Mutations in an antibody Fv designed against a capsid cement protein

A glycine set between two lysines in a loop marked the site addressed on the capsid cement protein of Pseudoglutamicibacter cumminsii. All structures and outcomes below came from computational prediction rather than measurement, and real binding may differ.

Target sequence: MAMNQLYPEARHIAVAAPNAIESGDPVIIGGLAGVAQTTAGKGETVTIWLDGSYELPVSGTPKTGDVVSLKGKTLAVGTGTAFGVVITADQAAGTAEIVPLGAHNPAAVASS

Starting Fv: VH: QVQLQQSGAELVRPGTSVKISCKASGYYSSYDYIGWVKQRPGHGLEWIGDIAPKLGYTNYNEKFKGKATLTADTSSSTAYMQLSSLTSEDSAVYFCATEYGDKEYWGQGTTLTVSS VL: DIQMTQSSSSFSVSLGDRTTITCKASEDIYGNVAWFQQKPGNAPRLLISGDNTRQTGVPSRFSGSGSGKDYTLSITSLQTEDVATYYCQQFYIYSITFGGGTKLEIK

The predicted pose of the binder on its target:
């Protein structure tokens, strides 16, 4: 046990919301990419999940293994700030099952 | 090929509401998002918000919260934008847009004129 | 919100010349830029998304470049059909904002 450990597992965390966030929204905060559990205004505490899979709307034509990116407030395959990876897609519904990058978001690591 | 057909021009009085429609055709699946953009004469473009019709997810530009309400009817492949408490600042051309198959499609625009 | 500034509101260019349109973001946008063309009476048309991904049907004389806060649209060998207003757009996280537009005219 590390004496400086605050949480033994970081599956969900409470952080200051970077923007007005609604429950179920994809959220990126630096190197964190997750899904909001709670609704919060900008600067208020929001709880986000860093793991698991989520059904989210995605523009474009997502397929298994694609990286989806946040473009403004919406998810899309292709250019944007990386958010997660597609597990399965429902093209007819315009949705995908996505695993967020969690604490491994490339946007925070800076491209090398 | 996707086509987006918007409802016709509107001339309305201040303080009222208007509902603009955007009907998609040539498309077998729900849209993942329908976006809405405002263009005032002599001004640039402003993003209003977007909606994912099947799931009902909406995202708004904070500037337009309380002004715009986005809804959709998936059975008719139609998205709607309602603008409330209209003022002369709401006079603009409004566009809907969507992305499908890595292409972006735009409606023809709906001109809204708010005059006393 | 991240503001996008297009420094020139309009300028005149000769047919066949190369021209560039610049756009400056108020914050780093990490290549999250798009370029639109709009002719009077029409909806905007997406030309380039991201660093330099041309959309289907966009002539190769259109290209994009830039990084950080500074982005450009380049048009080589200007044609008469290129007379239009050009907008940049940023789509970095949590907002979508457009530049004020740059109108190209033929001398």
């Amino acid at each position: 046990m590390a004496m400086n450990q605050l949480y033994p597992e970081a599956r969900h965390i409470a952080v200051a919301a970077p923007n007005a966030i609604e429950s179920g929204d994809p959220v990126i905060i630096g190197g964190l990419a997750g899904v909001a559990q709670t609704t919060a205004g900008k600067g208020e505490t929001v709880t986000i999940w860093l793991d698991g899979s989520y059904e989210l709307p995605v523009s474009g034509t997502p397929k298994t293994g694609d990286v989806v990116s946040l473009k403004g407030k919406t998810l899309a395959v292709g250019t944007g700030t990386a958010f997660g990876v597609v597990i399965t897609a429902d093209q007819a519904a315009g949705t995908a099952e996505i695993v967020p990058l969690g604490a491994h978001n490339p946007a925070a690591v800076a491209s090398s | 090929q996707v086509q987006l057909q918007q409802s016709g021009a509107e001339l309305v009085r201040p303080g009222t509401s208007v509902k603009i429609s955007c009907k998609a055709s040539g498309y077998y699946s729900s849209y993942d998002y329908i976006g809405w953009v405002k263009q005032r004469p002599g001004h640039g473009l402003e993003w209003i918000g977007d909606i994912a019709p099947k799931l009902g997810y909406t995202n708004y530009n904070e500037k337009f919260k309380g002004k715009a309400t986005l809804t959709a009817d998936t059975s008719s492949s139609t998205a709607y934008m309602q603008l409330s408490s209209l003022t002369s600042e709401d006079s603009a051309v409004y566009f809907c847009a969507t992305e499908y198959g890595d292409k972006e499609y735009w409606g023809q625009g709906t001109t809204l004129t708010v005059s006393s | 919100d991240i503001q996008m500034t297009q420094s020139s509101s309009s300028f005149s260019v000769s047919l066949g010349d190369r021209t560039t349109i610049t756009c400056k973001a108020s914050e780093d946008i990490y290549g999250n830029v798009a370029w639109f063309q709009q002719k009077p009476g029409n909806a905007p048309r997406l030309l380039i998304s991201g660093d330099n991904t041309r959309q289907t049907g966009v002539p190769s004389r259109f290209s994009g470049s830039g990084s950080g806060k500074d982005y450009t649209l380049s048009i080589t060998s200007l044609q008469t059909e290129d007379v239009a207003t050009y907008y940049c757009q940023q789509f970095y996280i949590y907002s979508i904002t457009f530049g004020g537009g740059t109108k190209l005219e033929i001398k």

Numbering is sequential along each chain, not by an antibody scheme. Binder residues carry VH or VL; unprefixed residues are the target's. Initially, VL Phe91 and VL Tyr94 formed backbone hydrogen bonds with that glycine, Gly72, while the VH loops lay around Pro57 to Gly60 and Gln91 to Thr95. Each variant was made from, and compared with, the best design so far, called the parent sequence.

1. VH S29G with VL Y94F ranked far lower. VH Ser29 had hydrogen-bonded to the Gln91 backbone, and VL Tyr94 to that of Ile28. Each mutation removed a hydroxyl, but the variant could not be placed reliably on the target, and neither loss was isolated.

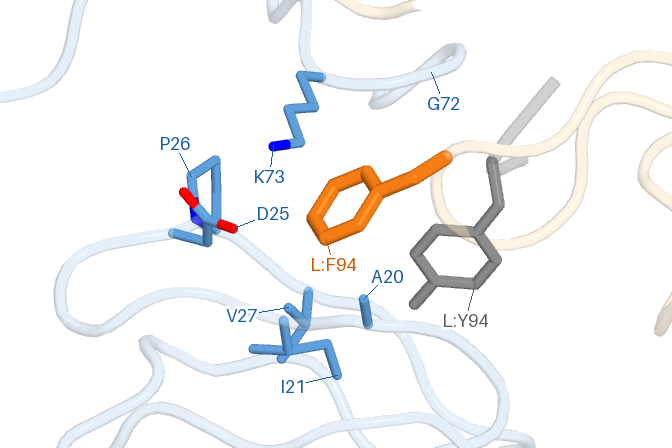
VL Y94F near Val27 and Gly72, with the old side chain gray, the new one orange and target residues blue. Here and below, any dashes link polar atoms that lie close in one sampled model; the discussion ignores those that don't recur across predictions.

2. Combining VL N32S and VL S95Q gave a much lower rank. VL Asn32 had rested against Gly80, and VL Ser95 had grazed Gly72. No dependable complex emerged, so lost packing and crowding by glutamine were only possible causes.

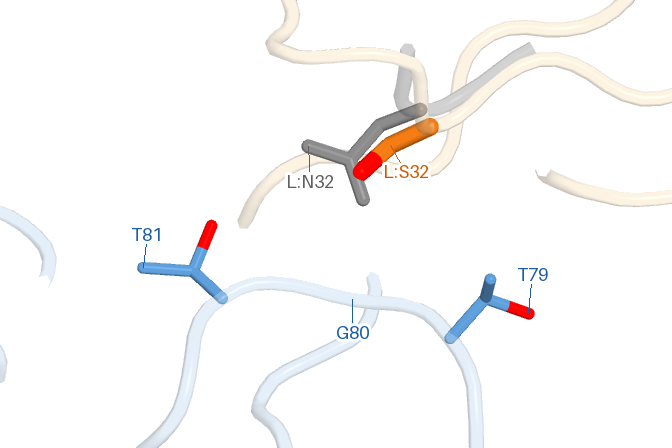
VL N32S beside Thr79, Gly80 and Thr81.

3. VH A52L with VH L55N ranked higher, and both entered the parent sequence. Both old side chains had packed against Pro57. VH Leu52 only brushed the target, whereas VH Asn55 hydrogen-bonded to the Ala93 and Gly94 backbone, which plausibly suited an amide better than a hydrocarbon. VH Tyr31 also replaced VH Asp32 in bonding to Gly60. Neither mutation could be credited alone.

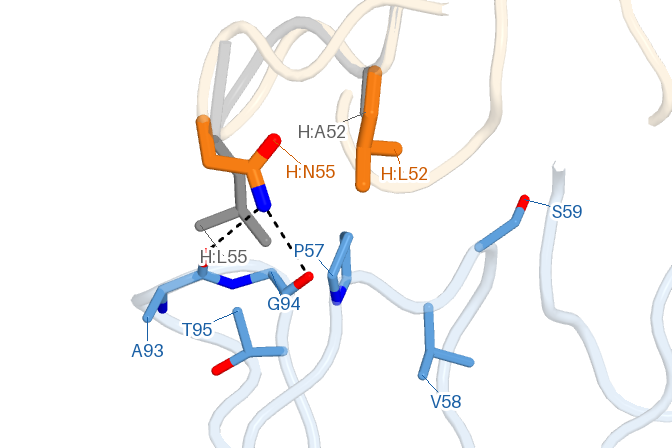
VH A52L and VH L55N with Pro57, Ala93 and Gly94.

4. VL Y94V left the rank essentially unchanged and was not kept. Tyrosine had contacted Pro18, Asn19 and Val27 and hydrogen-bonded to Ile28 and Gly72, while valine retained only the Asn19 contact. The lost interactions apparently contributed less than their extent suggested.

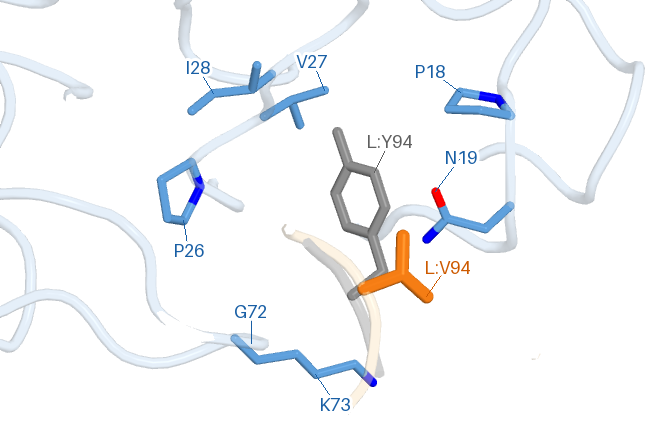
VL Y94V among Pro18, Asn19, Ile28 and Gly72.

5. The variant carrying VL Y92L and VL Y94L ranked far lower. Both positions lost their backbone bonds to Gly72, and VL Leu92 scarcely reached Thr81, against which tyrosine had packed. VL Leu94 still met Pro18 and Asn19. Since valine had been tolerated there, VL Y92L was the likelier cause, although it was not tested alone.

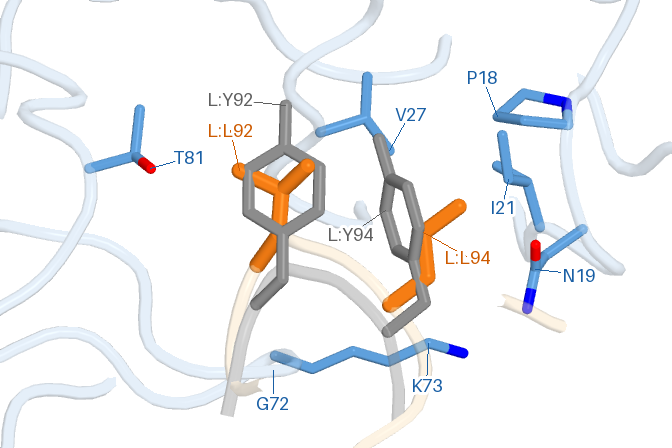
VL Y92L and VL Y94L with Pro18, Asn19, Gly72 and Thr81.

6. VH Y33F ranked about level with the parent sequence, which was retained. Phenylalanine preserved the packing against Ser59 and Thr74, and its backbone gained a hydrogen bond to Ser59. The tyrosine hydroxyl therefore seemed dispensable.

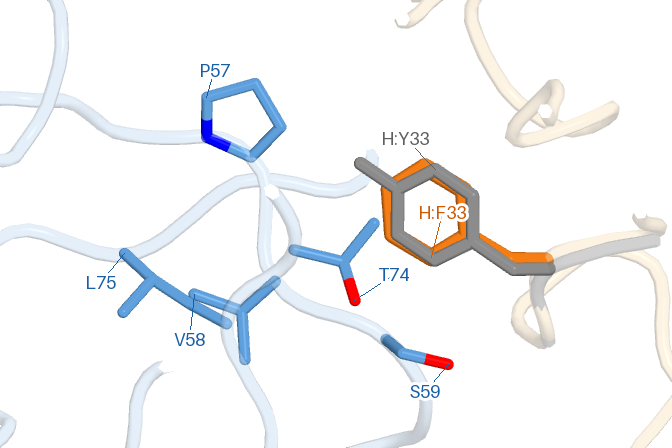
VH Y33F beside Ser59 and Thr74.

7. Together, VH Y33L and VH Y57G made little difference to the rank and were not adopted. VH Leu33 kept the Thr74 contact and bonded to Ser59 through its backbone, while VH Gly57 gave up the packing against Pro57. VL Tyr92 lost its bond to Gly72. New contacts, from VH Leu52 to Ser59 and VH Asn59 to Thr74, may have compensated.

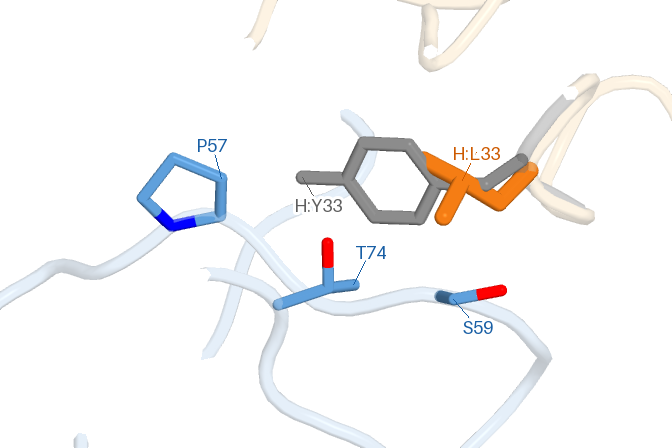
VH Y33L near Pro57, Ser59 and Thr74.

8. With VL N32F, the design ranked far lower. Asparagine had hydrogen-bonded to Thr81 in the parent sequence, and the variant had no reliable placement. A phenyl ring cannot make that bond and may also have been too bulky.

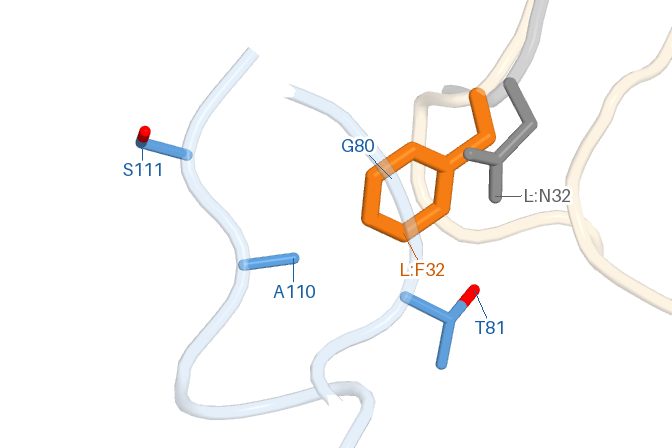
VL N32F near Gly80, Thr81, Ala110 and Ser111.

9. VH D32Y ranked higher and was carried forward. Aspartate had only skimmed Ser59 and Gly60, whereas tyrosine packed against Gly60. Glycine leaves its backbone exposed, which probably offered a better surface for a broad ring than for a short, charged side chain.

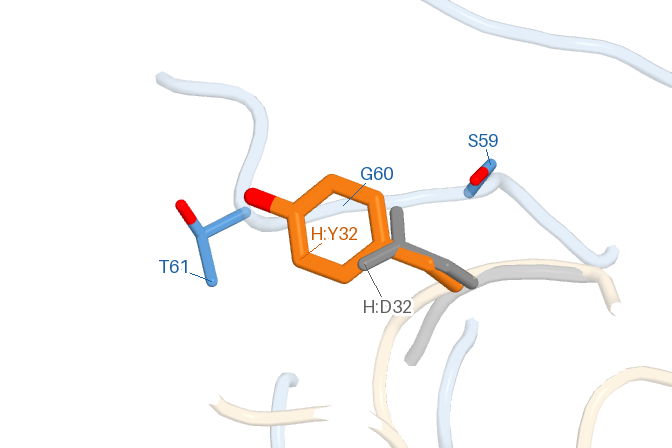
VH D32Y beside Ser59, Gly60 and Thr61.

10. Pairing VL Y92W with VL I96Y produced a far lower rank. VL Tyr92 had bonded to the Gly72 backbone and leaned on Thr81, and VL Ile96 had lightly touched Gly72. Two larger side chains may have crowded this loop, but no trustworthy complex was available to show it.

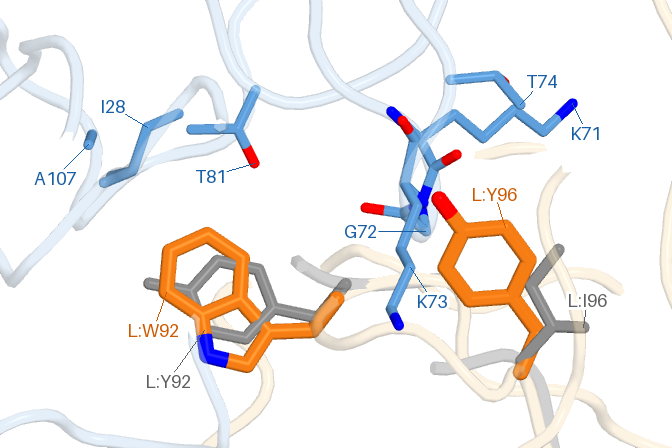
VL Y92W and VL I96Y around Lys71, Gly72, Lys73 and Thr81.

11. VL F91Y ranked much lower. Phenylalanine had lain against Lys71 and Thr79, with its backbone bonded to Gly72. One added hydroxyl left the whole placement uncertain, suggesting that this niche lacked either room or a partner for a polar group.

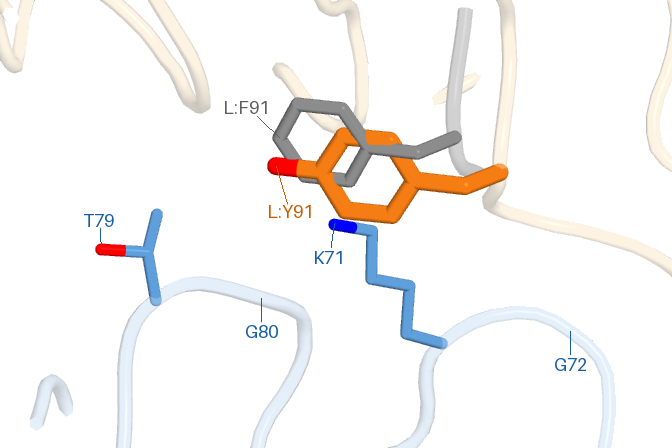
VL F91Y with Lys71, Gly72 and Thr79.

12. Two arginine mutations, VH Y33R and VL N32R, together ranked far lower. VH Tyr33 had covered Ser59 and Thr74, and VL Asn32 had bonded to Thr81. Long cationic side chains may have been ill suited to a site containing Lys71 and Lys73, although the new contacts could not be assigned.

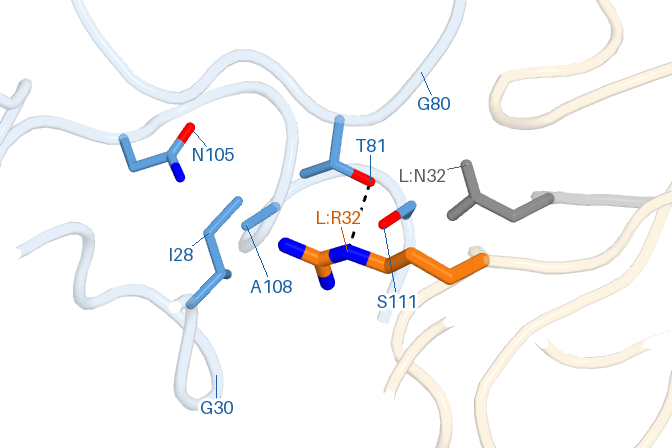
VL N32R near Ile28, Gly80 and Thr81.

13. VL N32K combined with VL F91Y ranked far below the parent sequence. The replaced residues had engaged Thr81 and the Lys71 region, respectively, and no credible arrangement was found for the variant. Because VL F91Y had sufficed for such a drop, little could be learned about the lysine.

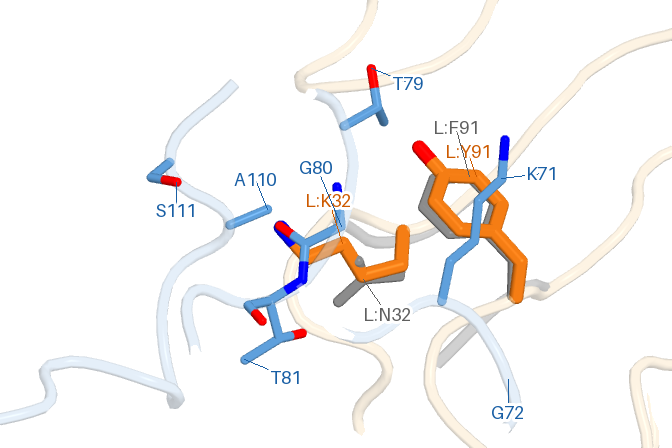
VL N32K and VL F91Y with Lys71, Thr79 and Thr81.

14. For VL N32S with the framework mutation VL S49N, the rank was far lower. The Fv sat differently on the target: VL Ser32 bonded to Ser59 in place of asparagine's bond to Thr81, and VL Asn49 met Lys71 and Gly72, whereas serine had grazed Thr79. Losing the Thr81 bond may have helped to dislodge the earlier arrangement.

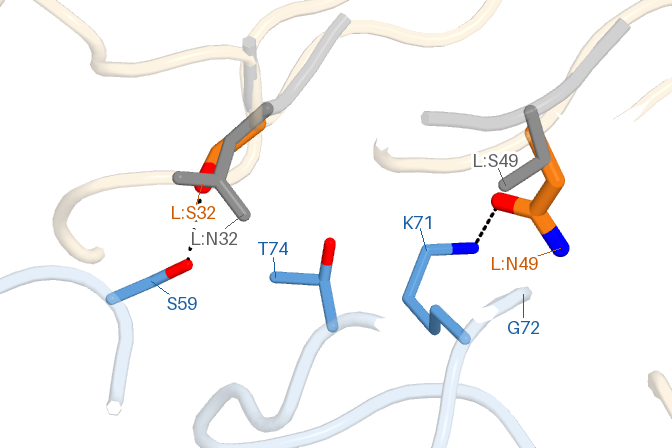
VL N32S and VL S49N with Ser59, Lys71 and Gly72.

15. VH Y32M with VL Y94R ranked much lower. The first tyrosine had covered Gly60, and the second had contacted Pro18, Asn19, Ile28 and Gly72. The complex became too uncertain to interpret; losing the ring at Gly60 or adding charge near Lys73 could have contributed.

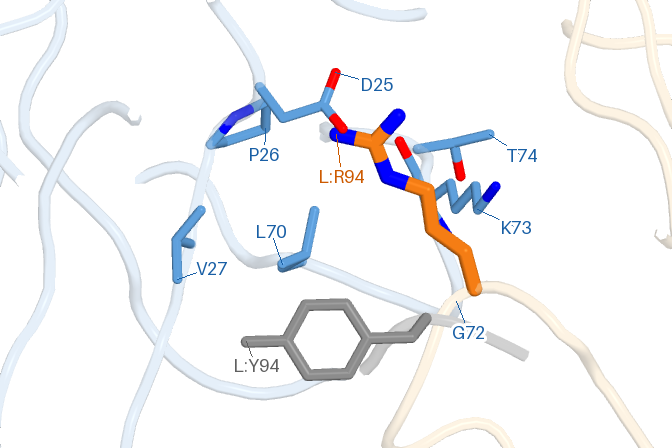
VL Y94R near Val27, Leu70, Gly72 and Lys73.

16. The variant with VH Y32Q and VH N59L ranked lower. VH Gln32 exchanged packing against Gly60 for a hydrogen bond to Ser59, while VH Leu59 kept the Lys73 contact and added Thr74. VH Lys54 lost contact with Gly94. The result fitted a preference for tyrosine over Gly60 without isolating it.

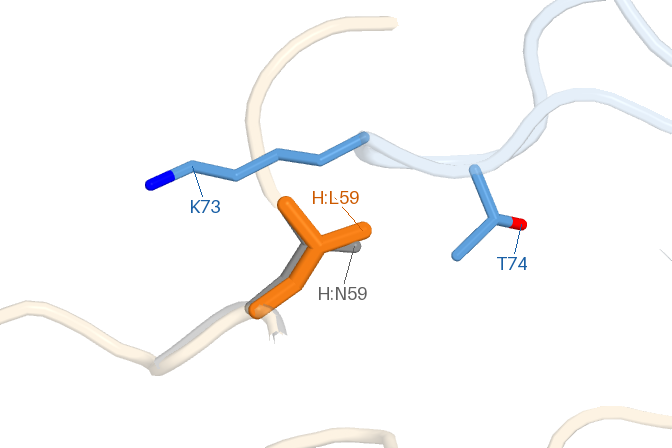
VH N59L beside Lys73 and Thr74.

17. VH Y57K with VL G31N ranked higher, and both were kept. VH Lys57 lay against Pro57 as tyrosine had, presumably through its aliphatic stem. VL Gly31 had skimmed Ala110, and VL Asn31 made no consistent contact. These contacts did not explain the gain.

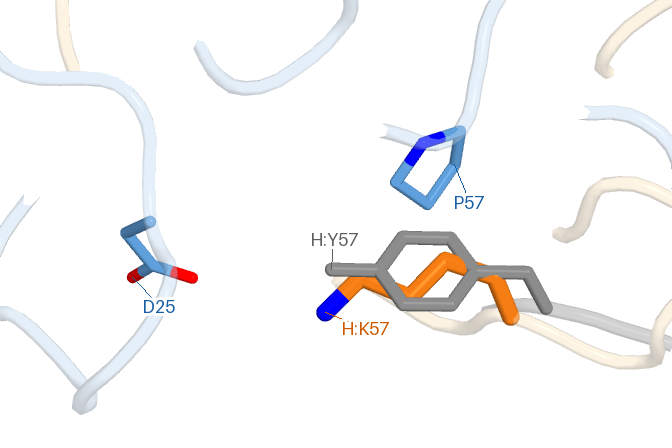
VH Y57K with Asp25 and Pro57.

The best design overall was variant 17, which carried VH D32Y, VH A52L, VH L55N, VH Y57K and VL G31N. It ranked far higher than the starting Fv, and its interface was predicted with confidence.

Final Fv: VH: QVQLQQSGAELVRPGTSVKISCKASGYYSSYYYIGWVKQRPGHGLEWIGDILPKNGKTNYNEKFKGKATLTADTSSSTAYMQLSSLTSEDSAVYFCATEYGDKEYWGQGTTLTVSS VL: DIQMTQSSSSFSVSLGDRTTITCKASEDIYNNVAWFQQKPGNAPRLLISGDNTRQTGVPSRFSGSGSGKDYTLSITSLQTEDVATYYCQQFYIYSITFGGGTKLEIK

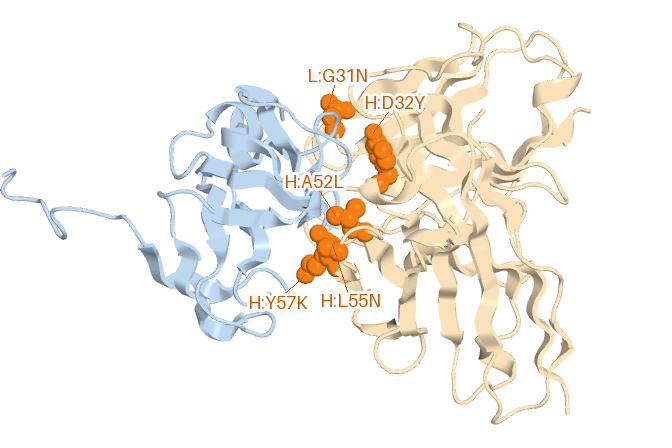
The final complex, with the target pale blue, the binder pale orange and side chains that differ from the start as orange spheres.

The predictions favored a binder that held Gly72 through backbone hydrogen bonds from the third VL loop, with VL Phe91 against Lys71 and Thr79, VL Tyr92 against Thr81, and VL Ile93 against Ile28 and Leu70. They also favored the small amide of VL Asn32 beside Thr81: every variant replacing it ranked far lower, although only phenylalanine was tested alone. In VH, they favored tyrosine at position 32 over Gly60 and, alongside VH Leu52, asparagine at position 55 facing the Ala93 and Gly94 backbone. Salt bridges from VH Glu99 to Lys71 and VH Lys65 to Glu22 appeared in the final model but went untested.

VH positions 33 and 57 and VL position 94 each accepted a non-aromatic replacement. The changes to avoid, by these predictions, were a hydroxyl on VL Phe91, replacement of VL Asn32 and, less certainly, changes in side-chain size at VL positions 92 and 96.